The target is a DUF4352 domain-containing protein from Arenimonas fontis.

Target sequence: MARTRGFAVTGASYGYDTHPQTGQRRPYLDIEFRNESQLDIERLWVQVTLRSGGEPWLAQVFNFPVSGGLAAGAEGSARLTPQPGSDWDMKAPPEGQAVRAEVVPFALRTKSAETLLLEGALRPDLADKLPLE

Starting nanobody, numbered sequentially along the chain: QVQLVESGGALVQPGGSLRLSCAASGFTGIILEVRWYRQAPGKEREWVAGMNLIEDLISYEDSVKGRFTISRDDARNTVYLQMNSLKPEDTAVYYCNVMGPDDYWGQGTQVTVSS

All structures and outcomes here come from computational prediction of the binding interface rather than from measurement.

## Step 1: Ser59

What is modeled here is serine 59 to aspartate, and it appears to impair binding severely. In the baseline, the best design so far, this CDR2 serine only grazes the target's Lys91. An acid beside a lysine looks reasonable, yet the variant has no reliable docking position, and that faint contact does not explain why.

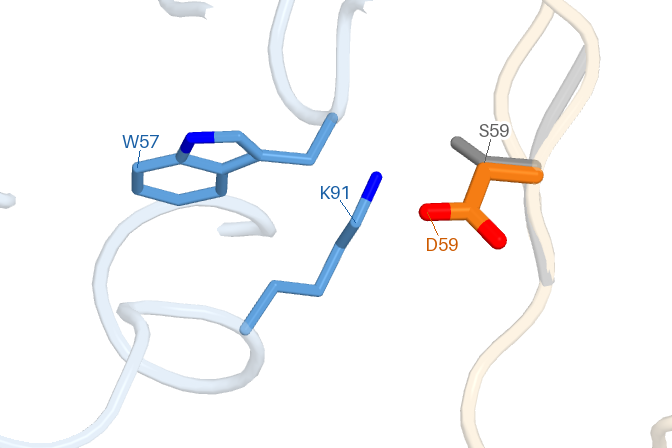
Serine 59 to aspartate, overlaid on the baseline pose near target Trp57 and Lys91, with the old side chain gray, the new one orange and target residues blue. The close-ups each come from a single predicted structure, whose polar contacts are dashed; some don't hold up in repeat predictions, and the text doesn't count them.

## Step 2: Thr28

As for threonine 28 to phenylalanine, the binder is predicted to hold the target far more loosely. Thr28, in CDR1, brushes Pro131 and Glu133 at the target's C-terminus. An aromatic ring could in principle stack on the proline, but no convincing complex emerges. The ring may be too bulky for this edge of the site.

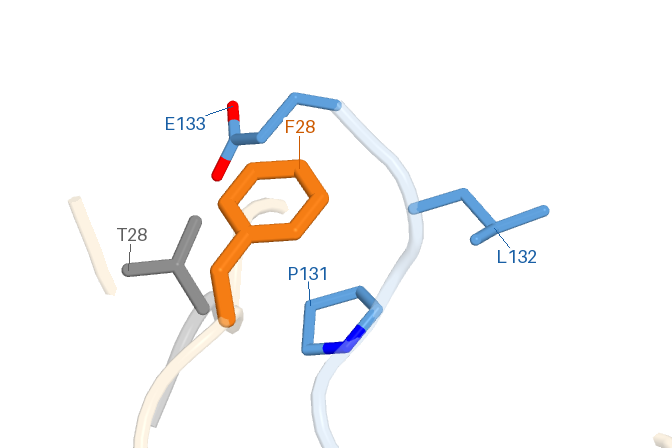
Threonine 28 to phenylalanine, overlaid on the baseline pose, with target Pro131, Leu132 and Glu133.

## Step 3: Glu55

Once glutamate 55 becomes methionine, the predicted interaction is badly undermined. This CDR2 glutamate lies against the target's strands, packing on Thr49 and Ala59, hydrogen bonding to Thr49 and forming a salt bridge with Arg51. Methionine has comparable reach but no carboxylate, and losing those polar links probably explains why the pose becomes uncertain.

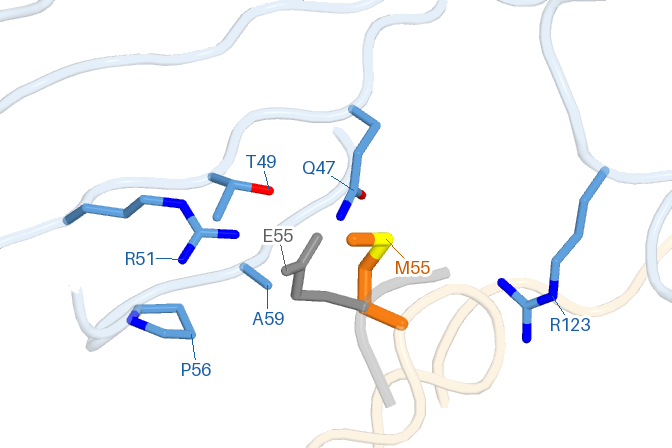
Glutamate 55 to methionine, overlaid on the baseline pose, with target Thr49, Arg51 and Ala59.

## Step 4: Leu53

Here we model leucine 53 to histidine, which appears to weaken binding greatly. Leu53, in CDR2, hydrogen bonds to the target's Arg123 through its backbone. Histidine could offer the same backbone atoms, so the contact alone does not explain why the variant fails to dock convincingly. Perhaps a polar ring disturbs the local shape of the loop.

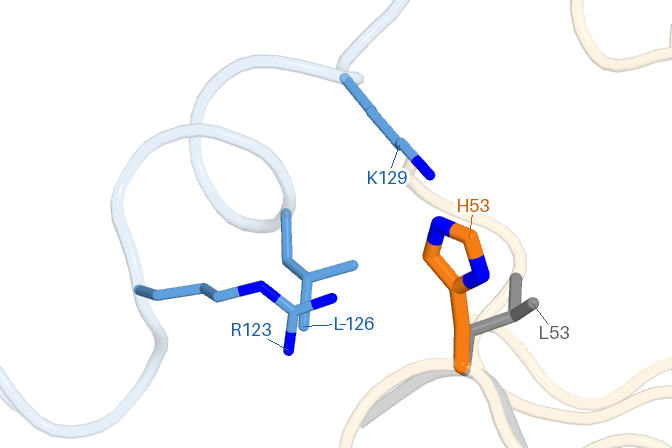
Leucine 53 to histidine, overlaid on the baseline pose, with target Arg123, Leu126 and Lys129.

## Step 5: Leu57

With leucine 57 changed to isoleucine, the expected hold on the target is much looser. The CDR2 leucine packs against Leu58 and Ala59 on a target strand. Isoleucine is equally hydrophobic, yet its placement cannot be trusted. It branches closer to the backbone, so I suspect this patch depends on side-chain shape.

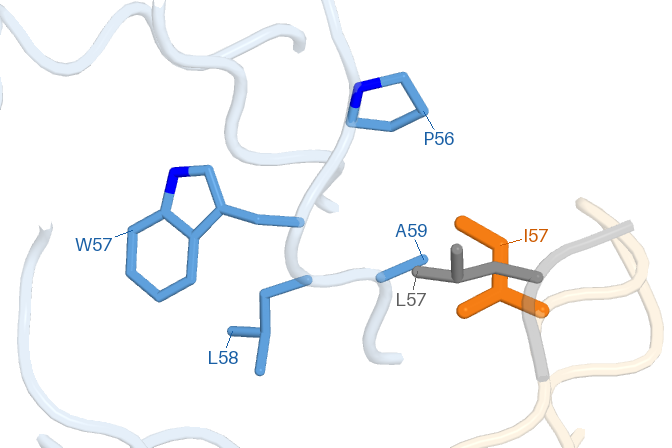
Leucine 57 to isoleucine, with target Pro56, Trp57, Leu58 and Ala59.

## Step 6: Gly100

Once glycine 100 becomes asparagine, the modeled interaction is plainly weakened. The CDR3 glycine just skims the target's Trp45, whereas asparagine packs on the target's Pro131, as the binder's Pro101 now does too. Meanwhile, the binder's Arg35 loses its hydrogen bond to the backbone of target Ala59. The added packing seems a poor trade for that bond.

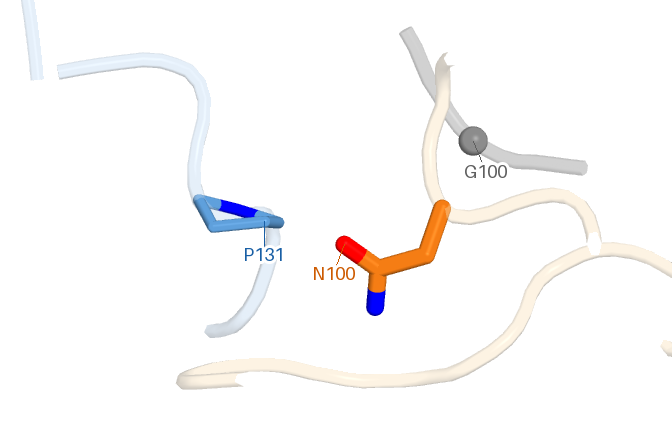
Glycine 100 to asparagine, with target Pro131.

## Step 7: Pro101

The change modeled in this case is proline 101 to arginine, and it appears to damage binding heavily. The backbone of this CDR3 proline hydrogen bonds to the target's Trp45. With arginine, the binder finds no dependable pose. A long, positively charged side chain may be a poor match for the surface around that tryptophan.

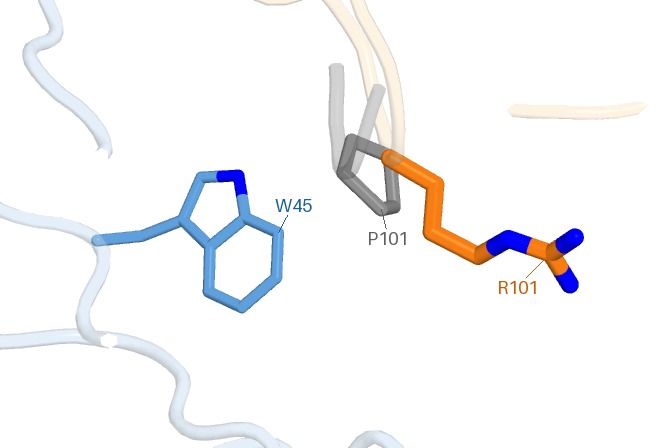
Proline 101 to arginine, overlaid on the baseline pose, with target Trp45.

## Step 8: Arg35

For arginine 35 to alanine, the prediction is far looser binding. This CDR1 arginine ties two parts of the target together, with a hydrogen bond to the strand backbone at Ala59 and a salt bridge to Asp87 in a helix. A methyl group can do neither, which likely accounts for the loss of a well-defined complex.

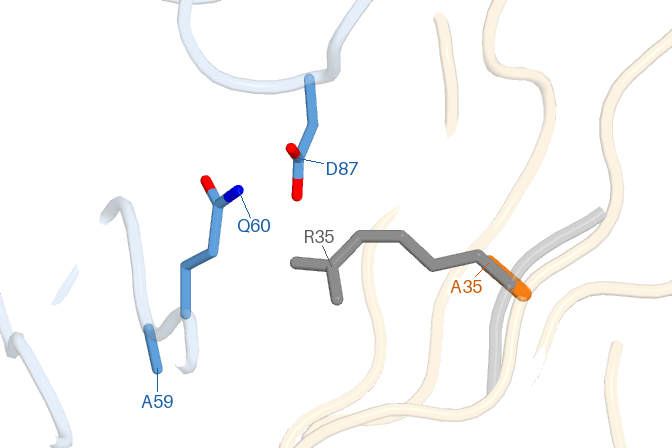
Arginine 35 to alanine, overlaid on the baseline pose, with target Ala59, Gln60 and Asp87.

## Step 9: Thr28

Once threonine 28 becomes tyrosine, the computed interaction is sharply undermined. Tyrosine adds a hydroxyl that might have suited the target's Glu133, but the docking is as uncertain as with phenylalanine. Both results suggest that aromatic bulk is unwelcome, although the threonine's light contacts with the target's tail give little to go on.

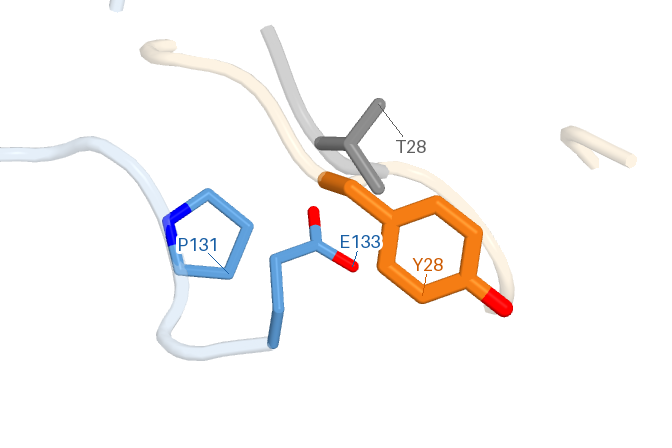
Threonine 28 to tyrosine, overlaid on the baseline pose, with target Pro131 and Glu133.

## Step 10: Glu55

This model carries glutamate 55 to aspartate, which appears to impair binding profoundly. The negative charge stays, but the side chain is a methylene shorter, and no trustworthy pose results. Presumably the carboxylate needs glutamate's full length to engage the target's Thr49 and Arg51 together.

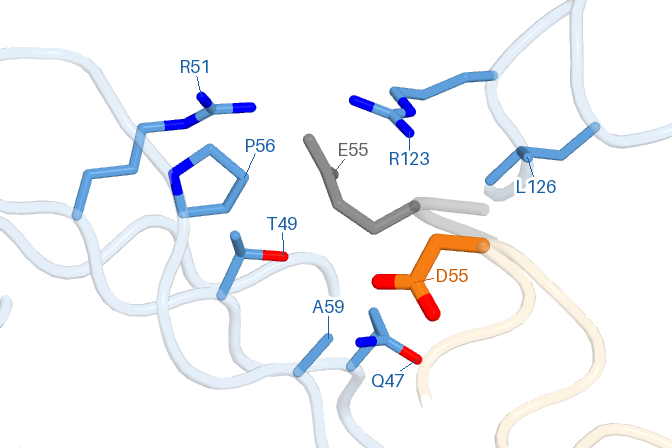
Glutamate 55 to aspartate, with target Thr49, Arg51 and Ala59.

## Step 11: Asp56

In the case of aspartate 56 to glycine, the binder is expected to grip much more loosely. The CDR2 aspartate forms a salt bridge with Arg123 in a target loop. Glycine removes the charge and makes the backbone more flexible, and either effect could explain why the complex is no longer placed with confidence.

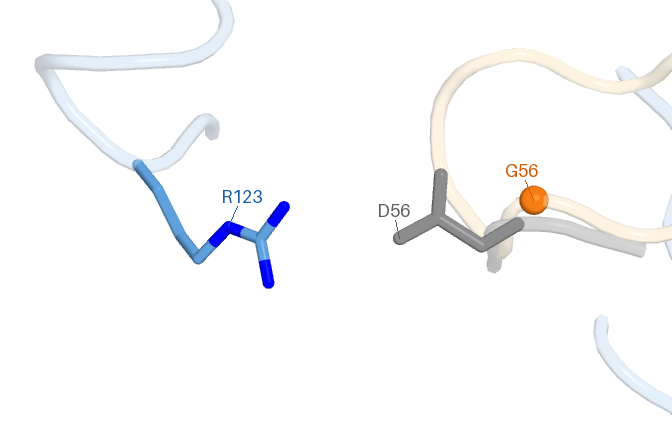
Aspartate 56 to glycine, with target Arg123.

## Step 12: Asn52

After asparagine 52 is changed to isoleucine, the predicted interaction is greatly weakened. This CDR2 asparagine hydrogen bonds to the target's Gln47 and packs on the target's Ala59. Isoleucine would put a branched hydrocarbon against the glutamine's amide with no way to bond to it, a plausible reason the docking becomes unreliable.

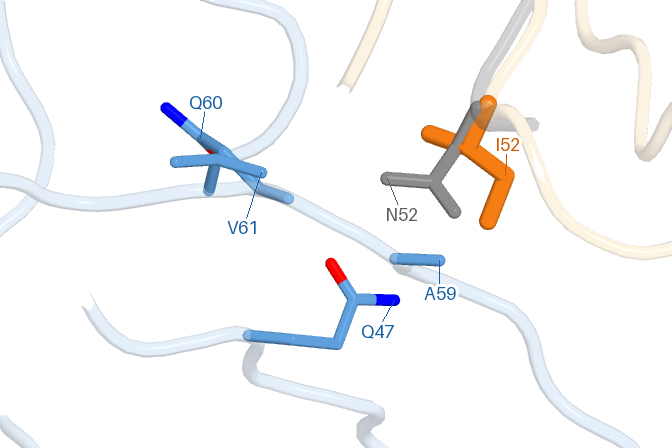
Asparagine 52 to isoleucine, overlaid on the baseline pose, with target Gln47, Ala59, Gln60 and Val61.

## Step 13: Glu55

What we model now is glutamate 55 to leucine, and binding appears to suffer severely. Leucine might pack on the target's Ala59, but it cannot hydrogen bond to Thr49 or pair with Arg51, and no credible pose is found. Taken with methionine and aspartate, this suggests the position needs both charge and reach.

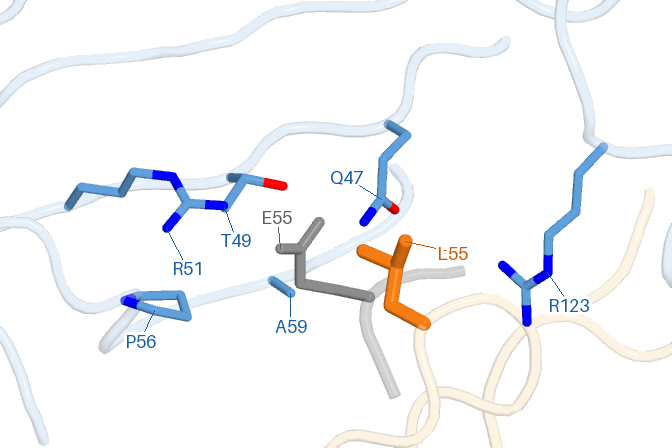
Glutamate 55 to leucine, overlaid on the baseline pose, with target Thr49, Arg51 and Ala59.

## Step 14: Asn52

With asparagine 52 changed to glutamine, predicted binding is far looser. The amide is kept but sits a carbon farther out, and the binder again has no settled position. Since isoleucine also fares badly, I infer that the space by the target's Gln47 and Ala59 suits a short polar side chain.

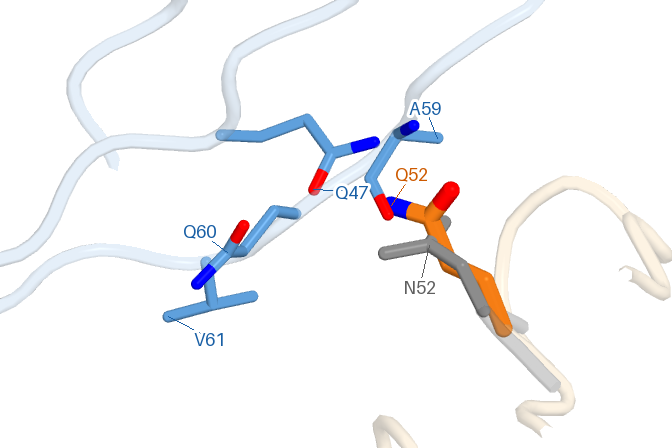
Asparagine 52 to glutamine, overlaid on the baseline pose, with target Gln47, Ala59, Gln60 and Val61.

## Step 15: Glu33

Once glutamate 33 becomes glutamine, the modeled interaction is seriously undermined. The CDR1 glutamate packs on the target's Gln60 and Val61 and hydrogen bonds to the Val61 backbone. Glutamine is nearly the same shape, yet gives no dependable complex. A carboxylate may be the stronger acceptor for that bond, though the contacts hardly explain so large an effect.

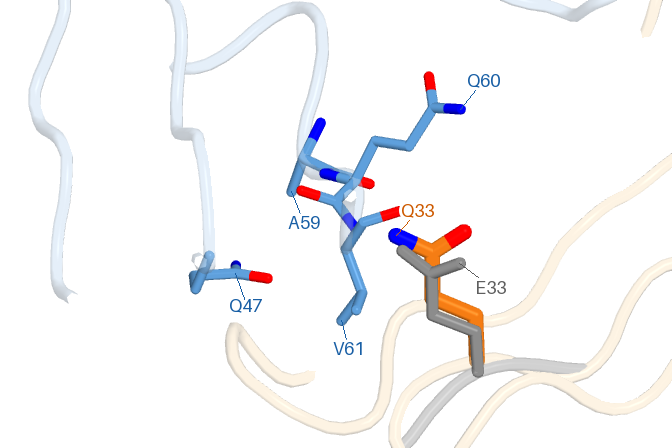
Glutamate 33 to glutamine, overlaid on the baseline pose, with target Gln60 and Val61.

## Step 16: Leu53

The change modeled here is leucine 53 to valine, and it appears to enhance binding. Valine keeps the backbone hydrogen bond to the target's Arg123 and adds no new contact, so the contacts leave the gain unexplained. Given the histidine result, a compact nonpolar residue may simply seat the loop better. Val53 is carried forward into the baseline.

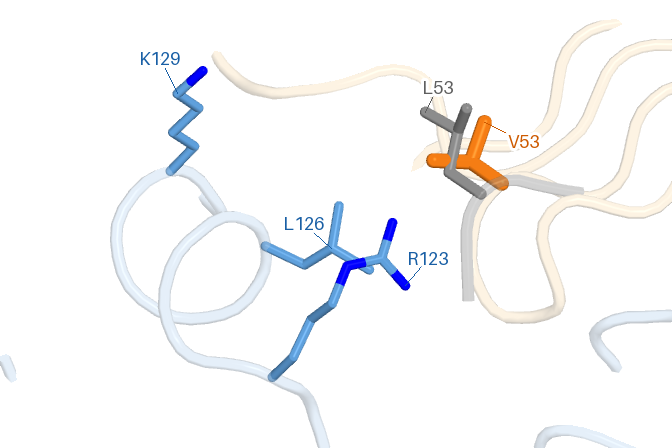
Leucine 53 to valine, with target Arg123, Leu126 and Lys129.

## Step 17: Pro101

As for proline 101 to leucine, the binder is predicted to hold the target more tightly than the Val53 baseline does. In that baseline, the proline makes backbone hydrogen bonds to the target's Trp45 and Asn63 and packs on its Pro131. Leucine keeps the Trp45 bond, gives up the other contacts and packs on the target's Met1, Trp45 and Leu130. Elsewhere, the binder's Ser59 gains a hydrogen bond to target Lys91.

Leucine probably fills a hydrophobic patch, which would also explain why arginine fares poorly here. This change is kept as well.

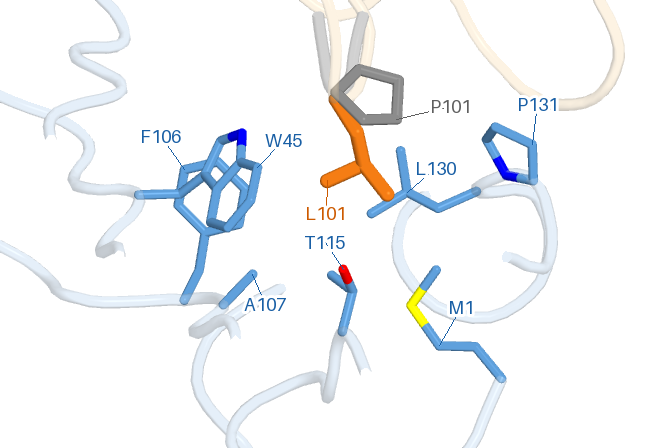
Proline 101 to leucine, with target Met1, Trp45, Leu130 and Pro131.

## The resulting design

The best design overall combines leucine 53 to valine with proline 101 to leucine. It is predicted to bind better than the starting nanobody, with a confidently modeled interface.

Final sequence: QVQLVESGGALVQPGGSLRLSCAASGFTGIILEVRWYRQAPGKEREWVAGMNVIEDLISYEDSVKGRFTISRDDARNTVYLQMNSLKPEDTAVYYCNVMGLDDYWGQGTQVTVSS

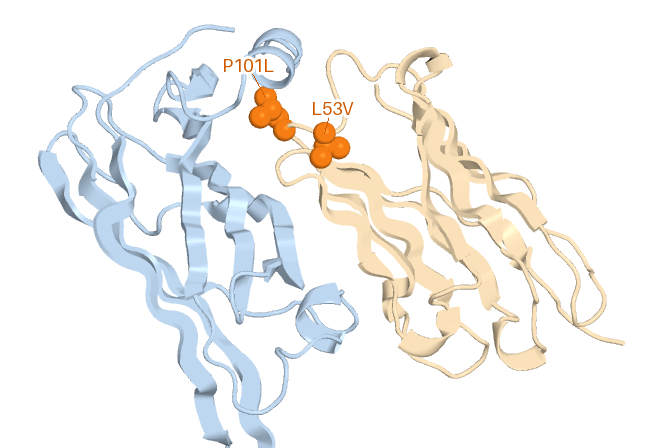
The final complex, with the target pale blue, the binder pale orange and the side chains that differ from the start as orange spheres.

## What this target wants

The predictions favor closely fitted polar side chains against the target's strands. On the binder, that means a full-length glutamate at 55 for target Thr49 and Arg51, a short amide at 52 for Gln47, a glutamate at 33 for the Val61 backbone, and an arginine at 35 spanning Ala59 and Asp87. Aspartate is preferred to glycine at 56, although its salt bridge is absent from the final model.

Around these, the models favor nonpolar residues of particular shapes: valine at 53, leucine at 57, and leucine at 101 against the target's Met1, Trp45 and Leu130. The binder's Ile30, Leu32, Ile54 and Met99 add packing, and its framework residues Glu46, Trp47 and Glu61 rest on the target's Met90, but none of these was varied.

The predictions argue against aromatics at binder position 28, histidine at 53, aspartate at 59, asparagine at 100 and arginine at 101. They also discourage seemingly conservative swaps at 33, 52, 55 and 57, where small differences in length, branching or charge are enough to lose a well-defined complex.